# A Helical Minibinder Meets a Bacillota Transcriptional Regulator

We start with an 83-residue minibinder that rests mainly its first and third helices against a putative transcriptional regulator from Bacillota.

The target: MSITSDIIRGHTETIILSHLAEKDSYGYEINKSIQQKTDNQYELKEATLYSAFRRLEQASLITSYWGNETTGARRRYYSITTLGKAALRQNKVDWEEAKQLIDKLIYGGNENV

The starting design: SEEELERLLLDDILILALKVLESDDEEENARNREKLRAVMRRLGRPVSEEEFRAVAQRMFDGHGKPYDEEKVNSAFEIYQSVQ

Predicted complex (target, then binder):
């Protein structure tokens, strides 16, 4: 499964948008959710996550705000925008198409039945 | 603003040092070291250990994870190594 990490990392932005479409969240929480959903087989490196947040904010697909934690440090929450929801929908379509094309290239269409 | 640009450059310095630290891929790390050098040239001044740690503290706080002193020490060593 180690080569799988590179493939998943290539979809970091879509994964983040998918989580944020359900609720606002912060970096550690998003990464914990990824670990739980993959049965601890995958987690994003912190620098990968920070870079993705930077790119998503620059593209106006998410916004951020500081939380109101009463104990400890305040967390930086991210929220998906309307543009972000539209990008997520398109990314899901693109992903389904890519899966089909990759299967054809790897298996040559011999995986019928 | 000029202050906002400097903050973004400092954030990028930390992020790139962490990328080098967190990866075993020699080609990726070579590219990230070059990016780190480019960001350092844009900043145009050295980053003190105190300033580097303050940037790191803010990032860990926002991320929601306890400050990891060993990781920050290692990232600072990487930063120093590419000067």
């Amino acid at each position: 499964m180690s080569i799988t990490s590179d493939i998943i990392r290539g979809h970091t932005e879509t994964i983040i948008l998918s989580h944020l479409a359900e609720k606002d969240s912060y970096g550690y929480e998003i990464n914990k959710s990824i670990q739980q959903k993959t049965d601890n087989q995958y987690e994003l490196k912190e620098a990968t996550l920070y870079s993705a947040f930077r790119r998503l904010e620059q593209a106006s697909l998410i916004t951020s705000y500081w939380g109101n934690e009463t104990t400890g440090a305040r967390r930086r929450y991210y929220s998906i925008t309307t543009l972000g929801k539209a990008a997520l929908r398109q990314n899901k379509v693109d992903w389904e198409e890519a899966k089909q094309l990759i299967d054809k290239l790897i298996y040559g269409g011999n995986e019928n039945v | 603003s000029e202050e906002e640009l400097e903050r973004l450059l400092l954030d990028d310095i930390l992020i790139l040092a962490l990328k080098v630290l967190e990866s075993d891929d020699e080609e990726e790390n070579a590219r990230n070291r070059e990016k780190l050098r480019a960001v350092m040239r844009r900043l145009g001044r050295p980053v003190s250990e105190e300033e580097f740690r303050a940037v790191a503290q803010r990032m860990f706080d926002g991320h929601g994870k306890p400050y990891d002193e060993e990781k920050v020490n290692s990232a600072f060593e990487i930063y120093q190594s590419v000067q």

The binder's helix 1 lies along the target stretch from K45 to R54. Helix 3 reaches target Y28, Y50, A73 and R76, while binder K65 and K71 form salt bridges with target E46. The structures and binding outcomes we discuss are all predictions, with no measured affinities behind them. Each step makes a mutation in the parent, meaning the best binder so far.

## Around target Y28 and K45 to S51

We begin with H63F in helix 3. The histidine lies against target G27, Y28 and Y50, and shares a backbone hydrogen bond with Y28. Predicted binding is much stronger, and F63 is carried forward. The phenylalanine keeps those contacts and adds target E46 and L49, probably because a larger, nonpolar ring fills this partly aromatic site better.

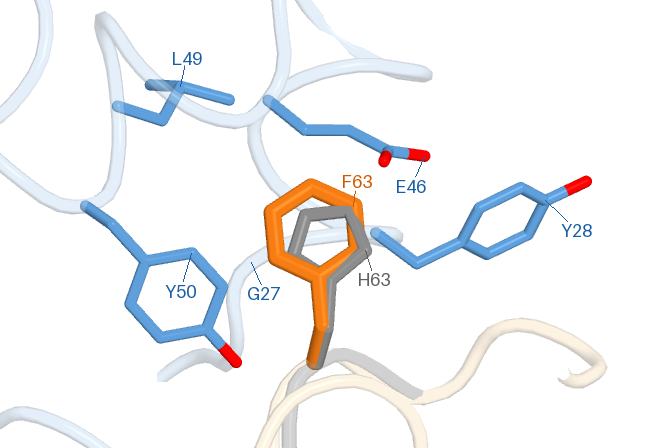
H63F among target G27, Y28, E46, L49 and Y50, with the old side chain gray, the new one orange and target residues blue. In every panel, a dashed line is a polar contact in that particular model; the text follows the consensus of the predictions, so the two can differ.

Next is E22M in helix 1. The glutamate touches target K45 and hydrogen-bonds with it and with the backbone of target A47, though it sits near the like charge of target E46. This variant is expected to be a much weaker binder, and it cannot be placed reliably on the target. The lost hydrogen bonding may matter more than any relief from repulsion.

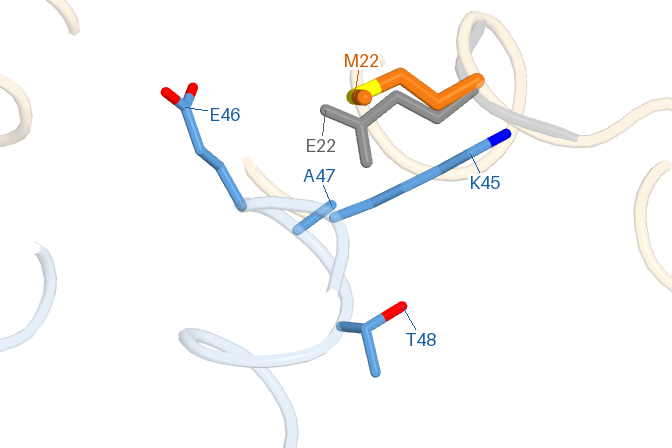
E22M laid onto the parent's pose, beside target K45, E46, A47 and T48.

What about E22W, which trades those same contacts with target K45 and A47 for a large aromatic ring? Predicted binding is far weaker, again with no dependable pose. Tryptophan cannot accept a backbone hydrogen bond as a carboxylate does, and bulk is apparently no substitute.

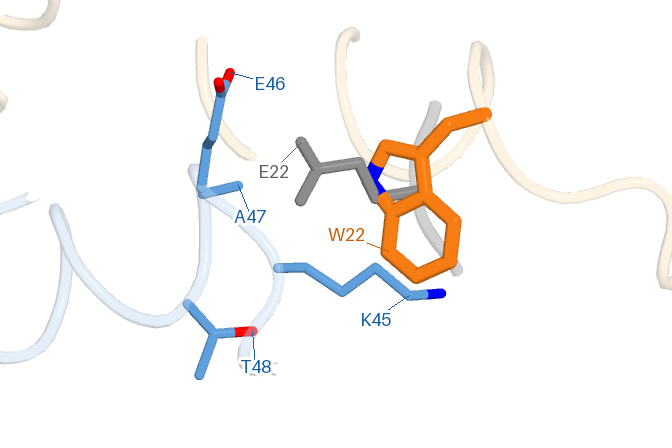
E22W beside target K45, E46, A47 and T48.

One turn back along the helix, we try K19Q. The lysine touches target A47 and S51, hydrogen-bonds to that serine, and lies near the positive charge of target R55. The result is expected to be a stronger binder, so Q19 joins the parent. Glutamine keeps the A47 contact and the hydrogen bond, and binder E22 now also rests on target A47. The likely benefit is shedding a repulsive charge while preserving a useful polar interaction.

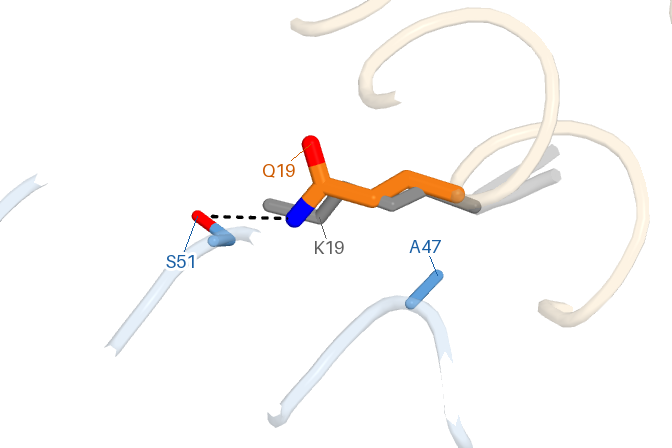
K19Q with target A47 and S51.

## Along the target helix bearing Y50 and R54

M59F changes a helix 3 methionine that leans on target Y50. Predicted binding is weaker. The ring reaches target E46 as well as Y50, but binder I15, L18 and E22 lose their packing against target S51, Y50 and A47, respectively. A rigid ring here may nudge helix 1 out of place.

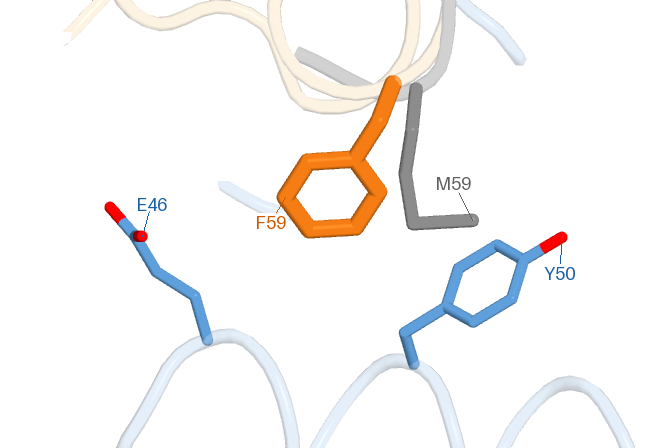
M59F with target E46 and Y50.

With D12Y, we replace a helix 1 aspartate that forms a salt bridge with target R54. We get a design expected to be a weaker binder. Tyrosine still lies against the arginine, but that neutral contact seems a poor exchange for a pair of opposite charges.

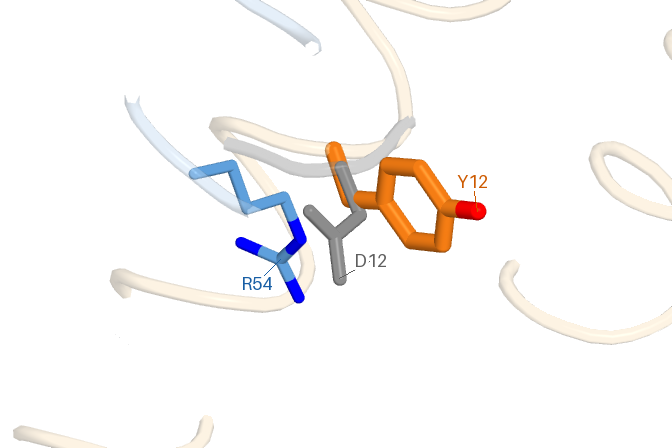
D12Y next to target R54.

E22P returns us to the glutamate, which now touches target K45 and A47 and hydrogen-bonds to the latter's backbone. Predicted binding is much weaker. Proline makes no lasting contact, binder I15 and L18 lose some packing, and binder E28 loses its salt bridge with target R9. Binder R7 also comes near the like charge of target R76. Besides removing the carboxylate, proline probably distorts the helix.

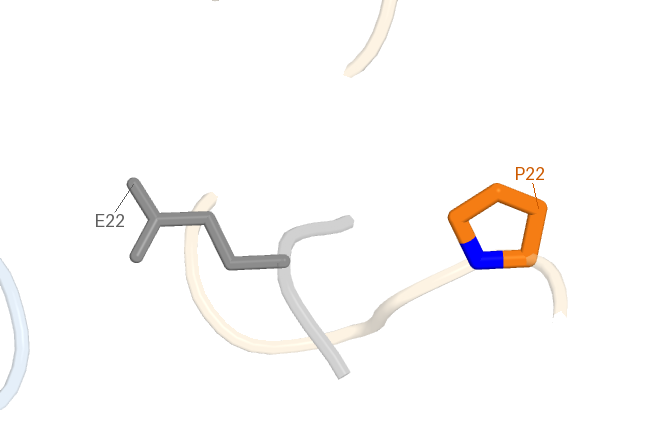
E22P with the parent laid onto the new pose, and no target residue near enough to draw.

Now consider I15Y, where the helix 1 isoleucine nestles against target Y50 and S51. This is expected to be a far weaker binder. Tyrosine touches target A47 and Y50 but leaves S51, and binder L18 comes away from Y50. The long ring appears to fit poorly where a compact side chain sat.

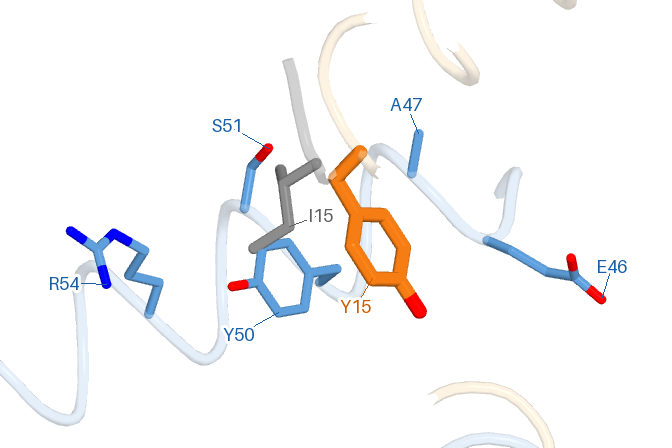
I15Y among target E46, A47, Y50, S51 and R54.

I15Q puts a slimmer, polar side chain at that same contact with target Y50 and S51. Here too, predicted binding is much weaker. Glutamine holds on to Y50 alone, while binder Q19 loses target A47 and binder E28 loses its salt bridge. Together, the two mutations suggest that both the shape and the nonpolar character of isoleucine matter.

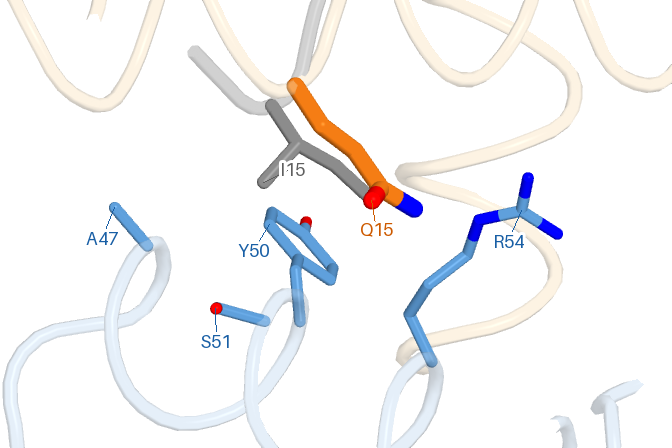
I15Q among target A47, Y50, S51 and R54.

## Helix 3, the adjoining loop and their surroundings

G64Q adds a side chain in the binder loop after helix 3, where glycine only grazes target Y26, Y28 and R75. Predicted binding is far weaker, and no reliable arrangement of the complex emerges. Glycine can adopt backbone angles that strain other residues, and this turn may depend on that freedom.

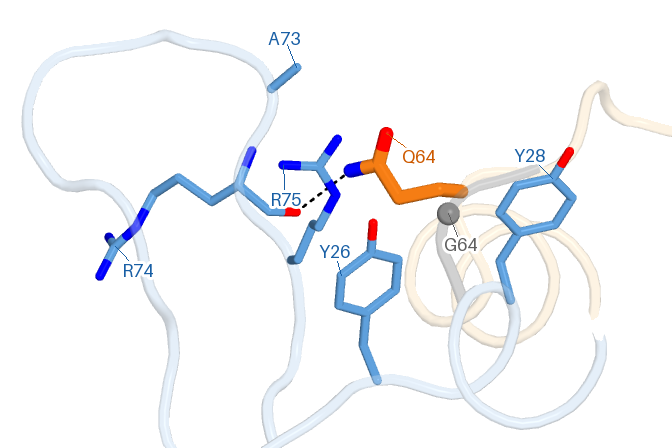
G64Q near target Y26, Y28, A73, R74 and R75.

In helix 3, F60M replaces a phenylalanine that makes only glancing contact with target E46 and Y50. The variant is expected to be a stronger binder, and M60 is carried forward. Methionine itself just brushes Y50, but binder I15 now reaches target R54. Direct contacts at position 60 do not explain the gain; perhaps a flexible side chain lets the helices settle better.

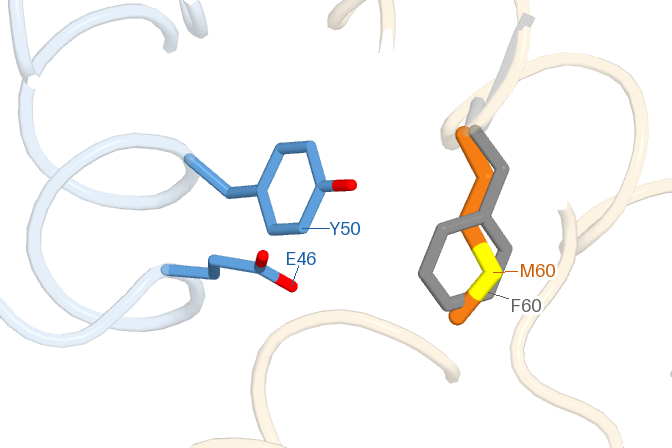
F60M near target E46 and Y50.

On this new parent we repeat D12Y, with the aspartate still paired to target R54. Once again, predicted binding is weaker. Tyrosine rests on the arginine without a salt bridge, and binder I15 loses its contact with that residue. Seeing this in two backgrounds supports the idea that the negative charge matters.

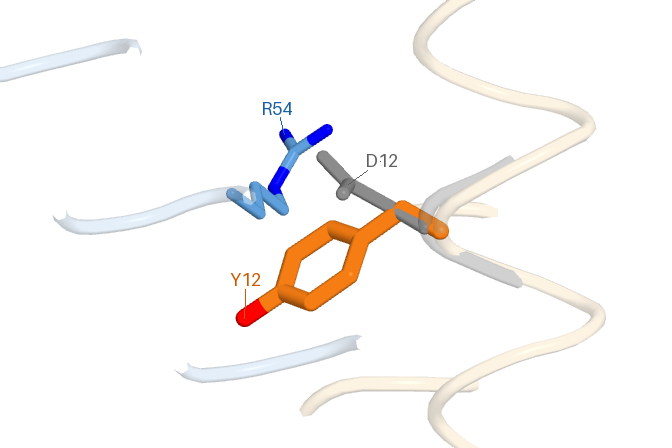
D12Y in the later parent, next to target R54.

A75L takes us to helix 4 and an alanine with no persistent target contact. Predicted binding is about the same, so the parent stays. Leucine does not engage the target either, yet helix 1 shifts its contacts. Binder L18 gains target E46 and A47, binder E22 hydrogen-bonds to the E46 backbone, and binder I15 loses target S51 and R54. These changes may simply cancel.

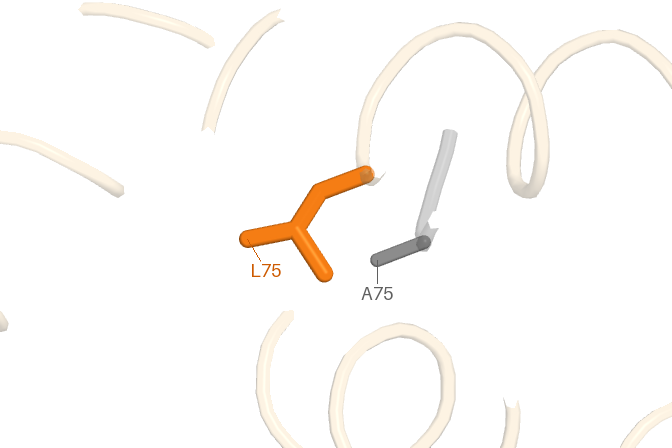
A75L, with no target residue near enough to draw.

Back in helix 3, D61N removes the charge from an aspartate touching target A73. Predicted binding is essentially unchanged, and we keep D61. The similarly shaped asparagine makes the same contact, which suggests that charge contributes little here.

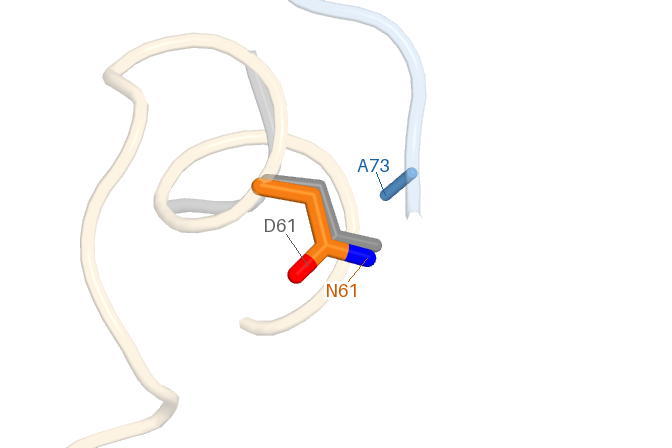
D61N beside target A73.

R58A trims a helix 3 arginine that lies against target W66. The design is expected to bind about as well as the parent, and is not carried forward. Alanine scarcely reaches the tryptophan, so this contact looks dispensable.

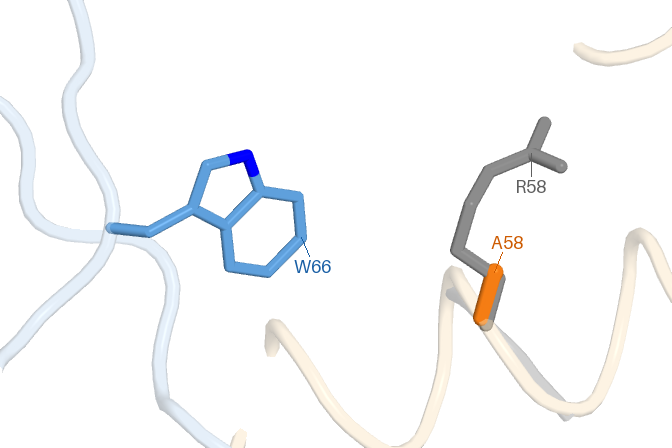
R58A beside target W66.

G64W revisits the loop glycine and its faint contacts with target Y26, Y28 and R75. It is expected to be a much weaker binder. Tryptophan does press against those residues, but binder F63 loses target E46 and binder I15 loses target R54. As with glutamine, a side chain here plausibly strains or crowds the turn, at a cost the added contacts cannot repay.

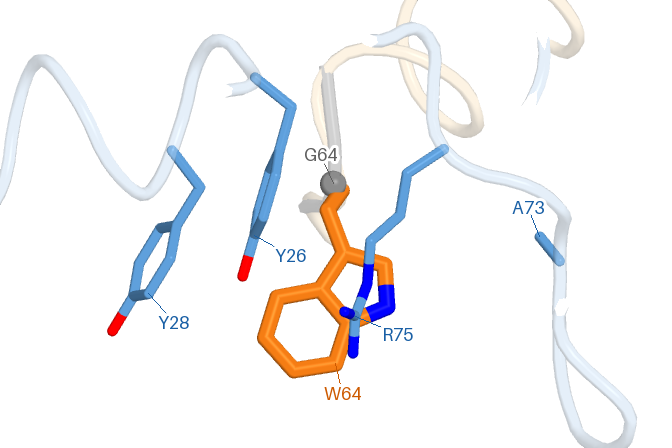
G64W among target Y26, Y28, A73 and R75.

Nearby, G62N alters a helix 3 glycine whose backbone hydrogen-bonds to the backbone of target R76. Predicted binding is far weaker. That bond survives, and asparagine adds packing with target W66 and R76. However, binder Q19 loses its hydrogen bond to target S51, and binder I15 leaves target R54. Making room for the side chain may tilt helix 1 away.

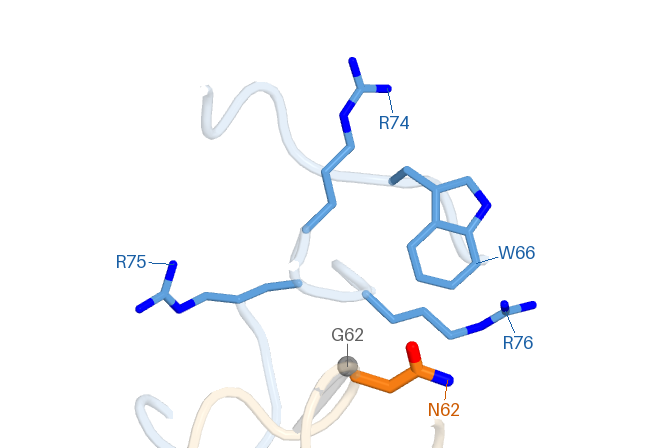
G62N among target W66, R74, R75 and R76.

## Helix 1 opposite target A47 and Y50

L18H swaps a helix 1 leucine resting on target Y50 for a polar ring. We obtain what is expected to be a much weaker binder. Histidine gives up Y50 and only skims target A47, although binder M59 gains a backbone hydrogen bond to that tyrosine. The loss of nonpolar packing is the likely cost.

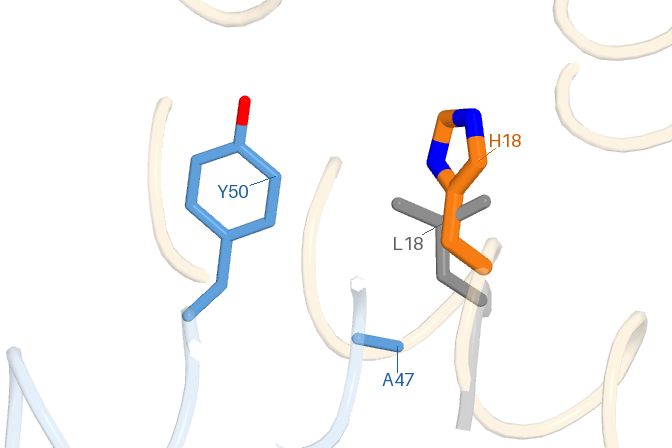
L18H with target A47 and Y50.

E22R reverses the charge next to target E46, replacing the glutamate that touches target K45 and A47 and bonds to the A47 backbone. Predicted binding is much weaker, with no trustworthy pose to inspect. Arginine could in principle attract E46, but all the mutations here suggest that accepting the backbone hydrogen bond counts for more.

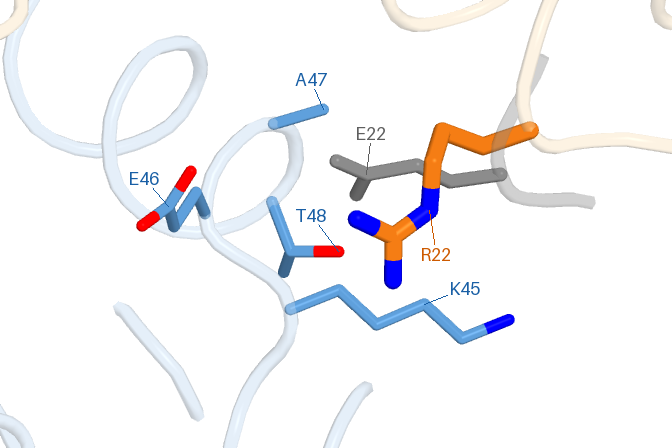
E22R beside target K45, E46, A47 and T48.

## The interface as a whole

The best design is H63F+K19Q+F60M. Its predicted binding is much stronger than that of the starting design, and its interface is modelled with confidence.

Its sequence: SEEELERLLLDDILILALQVLESDDEEENARNREKLRAVMRRLGRPVSEEEFRAVAQRMMDGFGKPYDEEKVNSAFEIYQSVQ

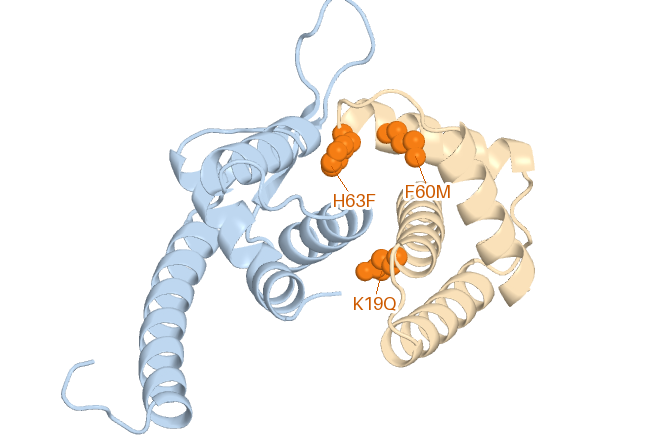
The whole final complex, with the target pale blue, the binder pale orange and the side chains of H63F+K19Q+F60M as orange spheres.

So what does this target want? The predictions favor a nonpolar cluster around target Y50: a phenylalanine ring at binder position 63, aliphatic side chains at 15 and 18, and flexible methionines at 59 and, on the fringe, 60.

Around that cluster, they favor specific polar partners. Binder D12 pairs with target R54, neutral Q19 hydrogen-bonds to target S51, and E22 engages the backbone of target A47 despite the negative charge nearby. Salt bridges from binder E28 to target R9, and from binder K65 and K71 to target E46, are also present in the best design, though no step tests them directly. Binder positions 58, 61 and 75 tolerate the mutations tried.

The predictions argue against replacing binder E22, dropping the charge at 12, putting polar groups at 15 or 18, or placing aromatic rings at 15 or 59. They also favor keeping glycine at binder positions 62 and 64, where a side chain can gain local contacts while the interface loses others further away.